# Editing a minibinder against PA1299

The target was PA1299, a bacterial protein of the UPF0260 family.

Target sequence: MAAKVEPFWKRKTLAQLDQDEWESLCDGCGLCCLQKLEDEDDGSVYYTRIACKLLDLQSCRCTNYAERIRFVPDCIQLTPAQADEFQWLPPTCGYRLVAEGKDLPLWHHLVCGDPERVHKERISQSGRMLSETQVAEDDWEDYLIFRAG

Its site took in an acid-rich pair of strands, a loop bearing arginines, and the largely hydrophobic stretch near the C-terminus. The starting design, a mostly helical minibinder of 93 residues, met the loop and the C-terminal stretch with its helical body and laid a basic tail along the strands.

Starting binder: SFEEMSDEELLEYIYENGYNEKAIAFFIRRKFKDYFSEEQLDDIEDMVDRMLPYDRVDLVKAVTSEDGVENLREYYDLFRDMMARAKRRKRRR

Structure prediction before any mutation:
């Protein structure tokens, strides 16, 4: 029987990925670009549906990725060196899954070839977000995402 | 329409359609209407709408278990606590 050629994210360590391969792990879910609130009493962190001003709310992609730090100094930058710290990312996040040695979901564009499937299957926050330019910060608490855990 | 589905049919729809939040909310409202007030059921619908897809998998397992009512009440209490405690925020860096 012919040996199956493994995809790059199974063949290579994270450090071996080139920039295009690294960037392609993003599934477009939009969660890492959402604003977060911290409870002042116990430090619990809550995601909101309020998105970074640079995020395209339908594609869940940054509209100015190359210069994002210039406009959003606090922008999260995921690097392979941080892989041991990826547990804060969604369990379906491509970066977290590959760092943990797990398979990508069938709806991931690297598996199915369709970058829109993450949106069609309602995995992403596409169409569920408001830009931070549209909502006063005092109102962000009205847009909390609920996590039971 | 969800109104025309039995609970079993609706649950099957949920499993097959990405744990759709509207289907879950309808299932919960119909199944648990005798255990929660209409205001609580409205809050639970809001809770489900605010949940991520993979968390909805756990919710459905919890509410279809033998302890479904108690489990749903625990989710409801956690949701209400989150909403009550998030009145002041600090942007996390």
């Amino acid at each position: 029987m012919a040996a199956k050629v493994e995809p790059f994210w199974k063949r290579k360590t994270l450090a071996q990925l080139d920039q295009d391969e690294w960037e392609s792990l993003c599934d477009g879910c939009g969660l890492c670009c959402l604003q977060k609130l911290e409870d002042e009493d116990d430090g619990s962190v809550y995601y909101t549906r309020i998105a970074c001003k640079l995020l395209d709310l339908q594609s869940c992609r940054c509209t100015n990725y190359a210069e994002r730090i210039r406009f959003v100094p606090d922008c999260i930058q995921l690097t392979p060196a941080q892989a041991d710290e990826f547990q804060w990312l969604p369990p379906t996040c491509g970066y977290r899954l590959v760092a943990e040695g797990k398979d990508l979901p069938l709806w991931h564009h690297l598996v199915c070839g369709d970058p829109e499937r993450v949106h069609k299957e309602r995995i992403s926050q596409s169409g569920r977000m408001l830009s931070e330019t549209q909502v006063a910060e005092d109102d962000w608490e009205d847009y909390l995402i609920f996590r039971a855990g | 329409s969800f109104e025309e589905m039995s609970d079993e049919e609706l649950l099957e729809y949920i499993y097959e359609n990405g744990y759709n939040e509207k289907a879950i909310a309808f299932f919960i409202r119909r199944k648990f209407k005798d255990y929660f007030s209409e205001e609580q059921l409205d809050d639970i619908e809001d809770m489900v709408d605010r949940m991520l897809p993979y968390d909805r998998v756990d919710l459905v397992k919890a509410v279809t278990s033998e302890d479904g009512v108690e489990n749903l009440r625990e989710y409801y209490d956690l949701f209400r606590d989150m909403m009550a405690r998030a009145k002041r925020r600090k942007r996390r860096r």

All structures and binding outcomes here are predictions from modelling, not measurements. Each round made one edit to the parent sequence, meaning the best design up to that point.

## Round 1: position 79

Valine in place of Phe79 was a severe downgrade to predicted binding. From the binder's fifth helix, the phenylalanine had rested against target Phe146; with valine, the complex could not be modelled reliably. The short, branched side chain probably left a gap in the hydrophobic packing, so Phe79 stayed.

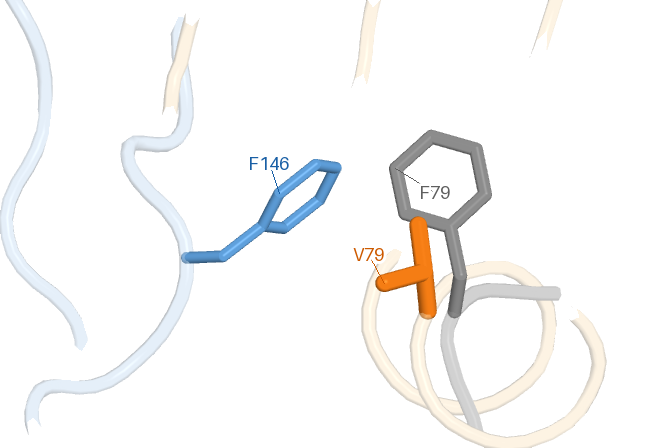
Valine in place of Phe79 beside target Phe146, with the old side chain gray, the new one orange and target residues blue, as in all the close-ups. The close-ups each come from a single predicted structure, whose polar contacts are dashed; the discussion ignores those that don't recur across predictions.

## Round 2: position 75

With phenylalanine in place of Tyr75, computed affinity held steady. Either ring lay against target Ala148 from the fifth helix, suggesting that the hydroxyl contributed little. Binder Arg93 picked up a contact with target Asp74, but the parent sequence was unchanged.

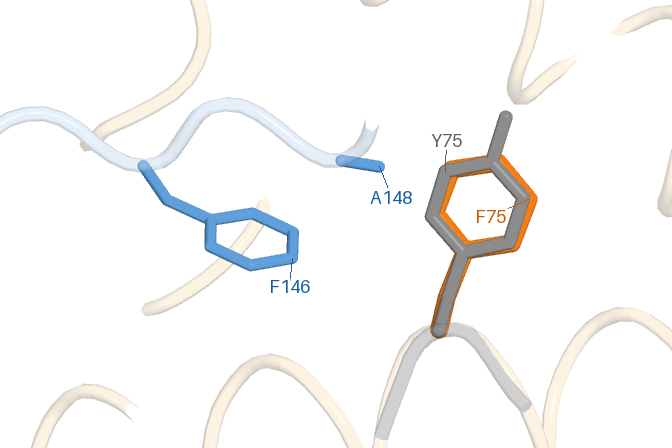
Phenylalanine in place of Tyr75, with target Phe146 and Ala148.

## Round 3: position 92

The variant with glutamate in place of Arg92 was predicted to bind better, and became the parent sequence. Near the tail's tip, the arginine had formed a backbone hydrogen bond with target Lys36 and touched Val45. Glutamate did neither and sat near target Asp74, a like charge, so its own contacts did not explain the gain.

Elsewhere, binder Lys87 gained a backbone bond to target Glu40, Arg85 a hydrogen bond to target Tyr46, and Leu78 a contact with target Ala148, while Arg89 left target Leu37. The tail may have settled into a more favorable register along the strand.

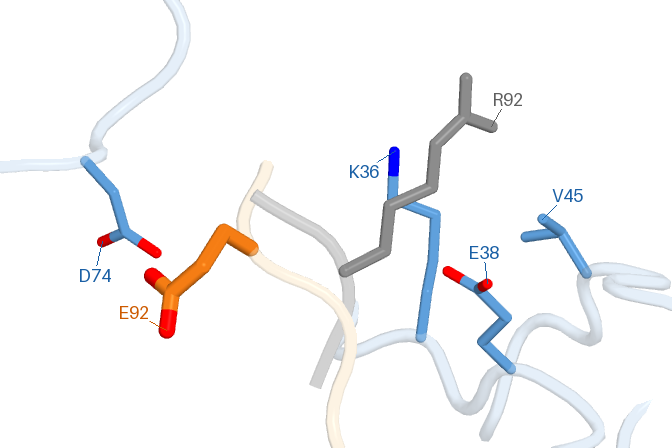
Glutamate in place of Arg92, with target Lys36, Glu38, Val45 and Asp74.

## Round 4: position 91

Glutamine in place of Arg91 gave as good a predicted binder as the parent sequence, and was not kept. It preserved this tail residue's backbone bond to target Lys36 and its packing against Lys36 and Val45, adding another hydrogen bond to Lys36 but losing Glu38. The backbone pairing seemed to matter more than the charge.

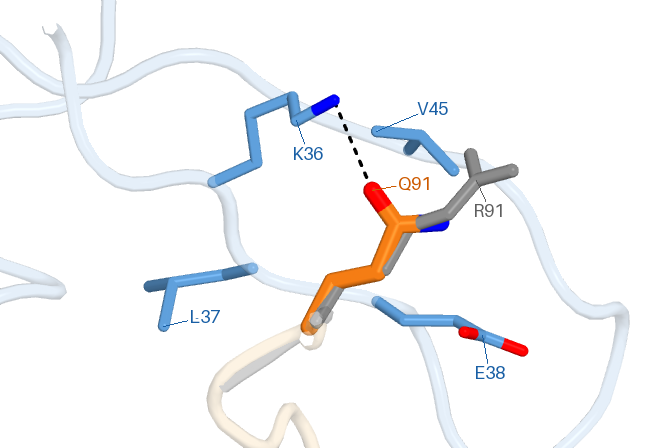
Glutamine in place of Arg91, with target Lys36, Leu37, Glu38 and Val45.

## Round 5: position 53

With phenylalanine in place of Pro53, the binder was expected to bind better, and the edit was carried forward. Both residues, early in the fourth helix, leaned on target Ile123. The larger ring plausibly covered more of that hydrophobic side chain, although binder Arg88 also gained a contact with target Leu144, so the benefit may not have been entirely local.

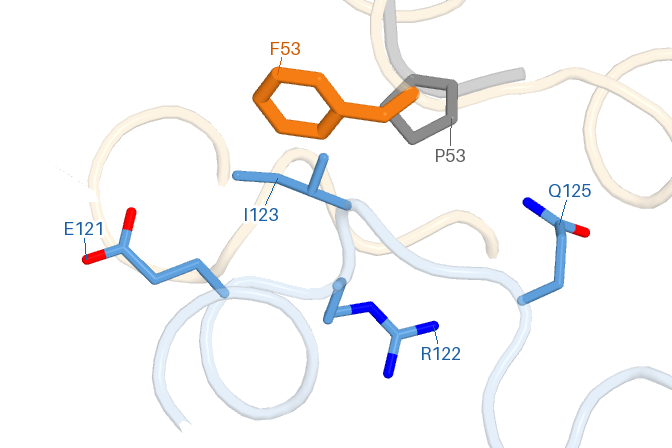
Phenylalanine in place of Pro53, with target Glu121, Arg122, Ile123 and Gln125.

## Round 6: position 75

Aspartate in place of Tyr75 was a neutral edit for predicted binding, and was set aside. Where tyrosine had packed against target Ala148, aspartate only grazed Phe146, Ala148 and Gly149. Binder Leu78 also lost target Ala148. Together with round 2, this suggested that position 75 needed no ring.

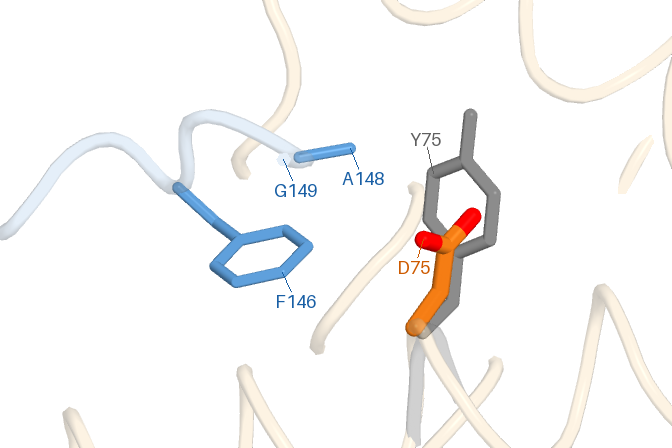
Aspartate in place of Tyr75, with target Phe146, Ala148 and Gly149.

## Round 7: position 78

Lysine in place of Leu78 left modelled affinity about where it was, and leucine was retained. Leucine had touched target Phe146 and Ala148 from the fifth helix. Lysine still lay against Phe146 and hydrogen-bonded to the Ala148 backbone, its methylene groups presumably standing in for leucine's hydrocarbon.

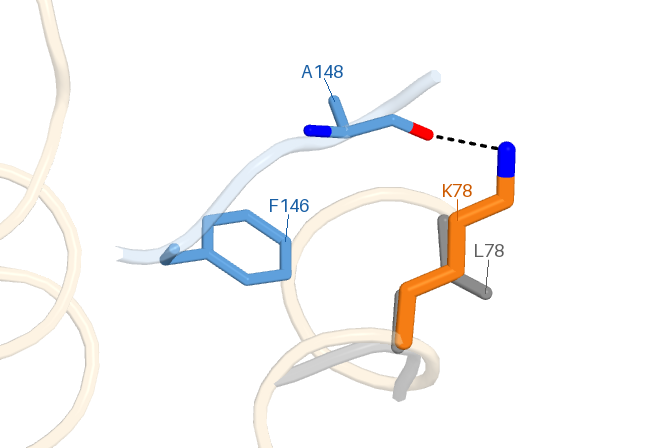
Lysine in place of Leu78, with target Phe146 and Ala148.

## Round 8: position 20

The variant with tyrosine in place of Asn20 was predicted to bind about as well, and was not adopted. This loop asparagine had scarcely reached target Arg122. Tyrosine packed against it, and binder Asn17 gained a backbone hydrogen bond to it, but binder Glu21 lost its salt bridge to the same arginine. The gains and loss may have cancelled.

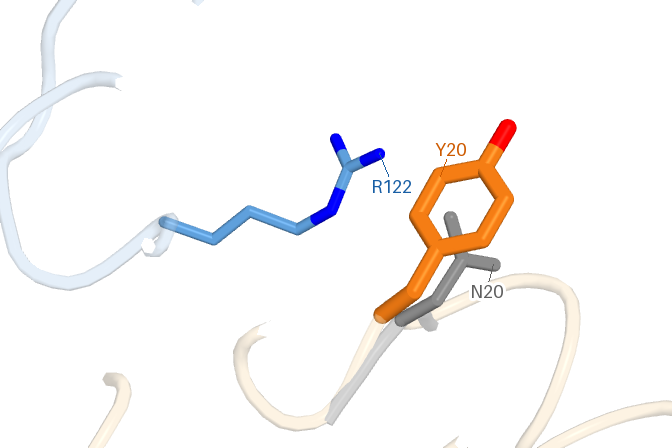
Tyrosine in place of Asn20, with target Arg122.

## Round 9: position 85

Tyrosine in place of Arg85 matched the parent sequence in predicted binding without displacing it. In the loop after the fifth helix, arginine had made salt bridges to target Asp39 and Asp42 and a hydrogen bond to Tyr46. Tyrosine instead packed across target Leu37, Glu38, Asp39, Tyr46 and Leu144. The pose shifted, and binder Arg88 took up a salt bridge to target Asp39, perhaps compensating.

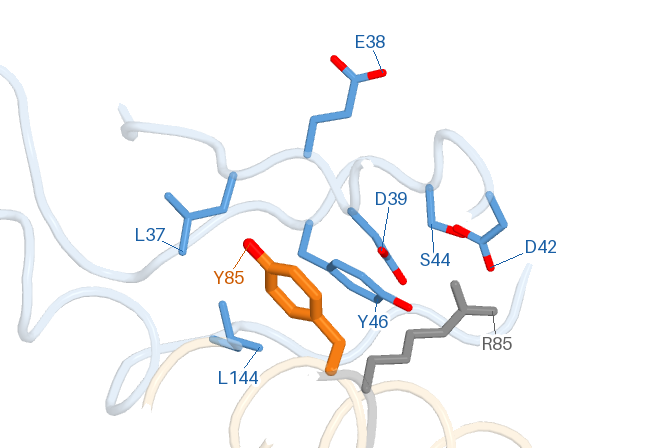
Tyrosine in place of Arg85, with target Leu37, Glu38, Asp39, Asp42, Tyr46 and Leu144.

## Round 10: position 89

With tryptophan in place of Arg89, the binder was expected to bind equally well, so arginine stayed. In the tail's strand, it had paired with the backbone of target Glu38 and touched Glu40. Tryptophan spread over target Leu37, Glu38, Asp39, Tyr46, Glu141 and Leu144, while binder Lys90 took over the pairing. That surface had already been covered by binder Arg88, so the tail apparently just exchanged roles.

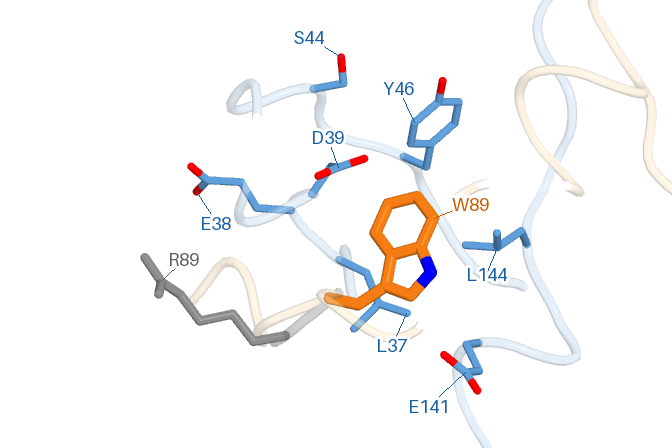
Tryptophan in place of Arg89, with target Leu37, Glu38, Asp39, Tyr46, Glu141 and Leu144.

## Round 11: position 87

Histidine in place of Lys87 made no real difference to predicted binding and was dropped. Both residues, just ahead of the binder's strand, packed against target Glu40 and bonded to it backbone to backbone, an interaction that needs no positive side chain.

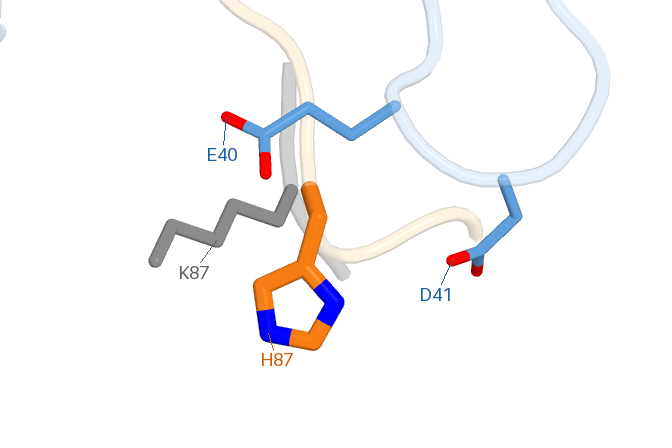
Histidine in place of Lys87, with target Glu40 and Asp41.

## Round 12: position 21

With alanine in place of Glu21, computed affinity fell, and the edit was rejected. From the second helix, glutamate had formed salt bridges with target Arg122 and Arg128; alanine made no lasting contact. This basic patch appeared to favor an acidic partner. Round 8 had given up the Arg122 bridge at no net cost, but it had spared the Arg128 bridge and added other contacts.

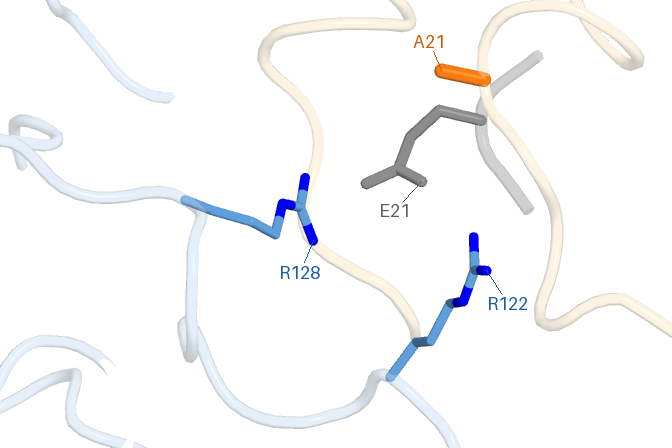
Alanine in place of Glu21, with target Arg122 and Arg128.

## Round 13: position 89

The variant with methionine in place of Arg89 was predicted to bind about as well, leaving the parent sequence as it was. Like tryptophan, methionine gave up the backbone pairing with target Glu38 and lay across Leu37, Glu38, Asp39, Tyr46 and Leu144. The backbone bond to target Glu40 passed from binder Lys87 to Arg88, again suggesting a tail with several comparable arrangements.

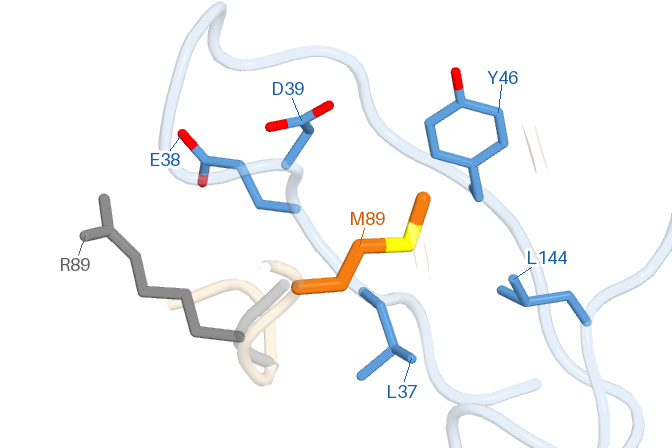
Methionine in place of Arg89, with the old binder laid onto the new pose beside target Leu37, Glu38, Asp39, Tyr46 and Leu144.

## Round 14: position 50

Tryptophan in place of Arg50 gave a far worse predicted binder than the parent sequence, and was discarded. From the third helix, arginine had hydrogen-bonded to the backbone of target Asp142 and Leu144, packed against Ile145, and paired its own backbone with that of Phe146. The variant had no trustworthy pose. A rigid indole probably could neither fit there nor reproduce the guanidinium's hydrogen bonds.

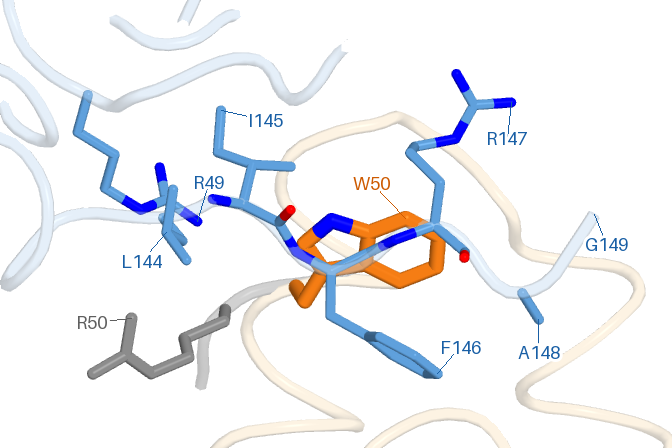
Tryptophan in place of Arg50, laid onto the earlier design's pose beside target Arg49 and Leu144 through Gly149.

## Round 15: position 90

With arginine in place of Lys90, the binder was expected to bind equally well, and lysine was kept. Both reached from the tail's strand to target Glu137 and Trp140. Arginine added a salt bridge to Glu137, perhaps too exposed to water to be worth much.

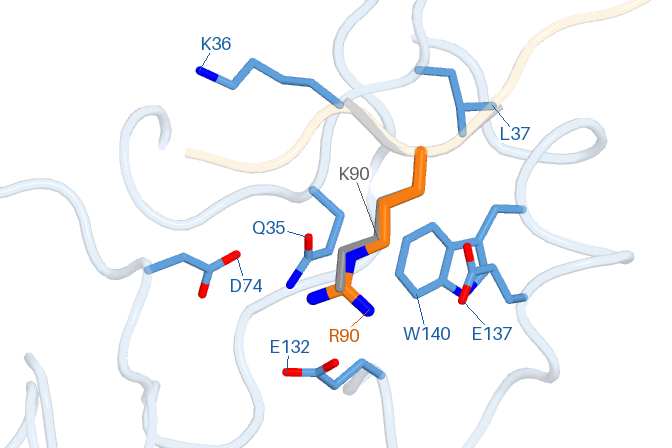
Arginine in place of Lys90, with target residues including Glu137 and Trp140.

## Round 16: position 85

Threonine in place of Arg85 was neutral for predicted binding and was not carried forward. It gave up the salt bridges to target Asp39 and Asp42 and the hydrogen bond to Tyr46, only brushing Asp39 and Glu141. Since tyrosine had also been tolerated, arginine's polar contacts here seemed dispensable.

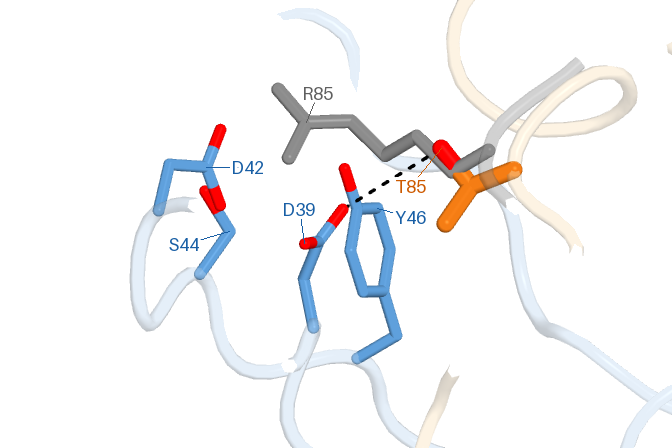
Threonine in place of Arg85, with target Asp39, Asp42, Ser44 and Tyr46.

## Round 17: position 51

With tryptophan in place of Met51, predicted affinity fell sharply, so methionine stayed. In the loop between the third and fourth helices, it had packed against target Phe146. Tryptophan touched both Phe146 and Ala148, but its bulk seemed to disturb its neighbors. Binder Leu78 lost target Phe146, Met82 lost target Leu144, and Asp55 traded its salt bridge with target Arg147 for a hydrogen bond to the Ala148 backbone.

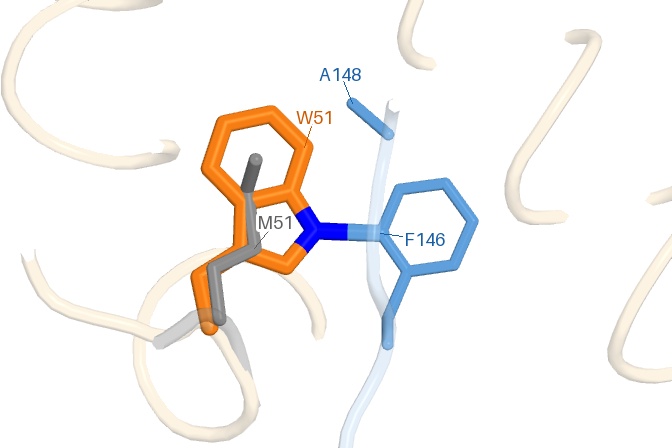
Tryptophan in place of Met51, with target Phe146 and Ala148.

## What the target wants from a binder

The best design carried glutamate in place of Arg92 and phenylalanine in place of Pro53. It was predicted to bind far better than the starting design, with a confidently modelled interface.

Final binder: SFEEMSDEELLEYIYENGYNEKAIAFFIRRKFKDYFSEEQLDDIEDMVDRMLFYDRVDLVKAVTSEDGVENLREYYDLFRDMMARAKRRKRER

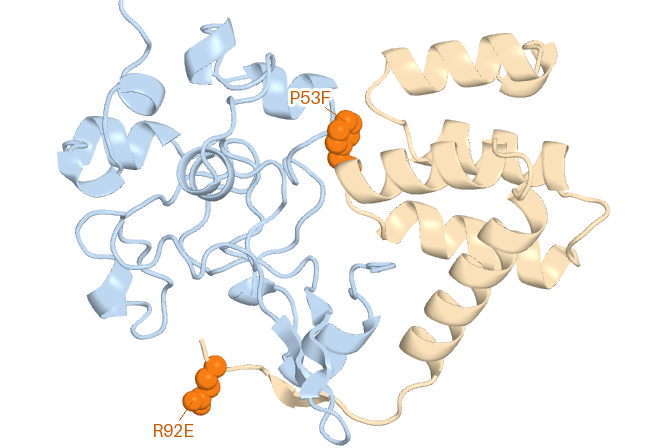
The final complex, with the target pale blue, the binder pale orange and the side chains that differ from the start as orange spheres.

The predictions favored a close fit around target Phe146 and its neighbors: a large aromatic at binder position 79, a flexible hydrophobe such as methionine at 51, and arginine at 50 to bond with the target backbone. Binder Met47, Leu52 and Met82 also lined this stretch but were never varied. At the target's arginine-bearing loop, the predictions favored an acid at binder position 21, facing Arg122 and Arg128, and phenylalanine over proline at 53, against Ile123.

The tail appeared to rely on backbone pairing with target Lys36 to Glu40 more than on particular side chains, though glutamate was favored over arginine at 92. Binder positions 20, 75, 78, 85, 87, 89, 90 and 91 tolerated the edits tried, and extra contacts there brought no predicted gain. The edits to avoid, by these predictions, were shrinking the side chain at 79, forcing tryptophan into 50 or 51, and removing the acid at 21.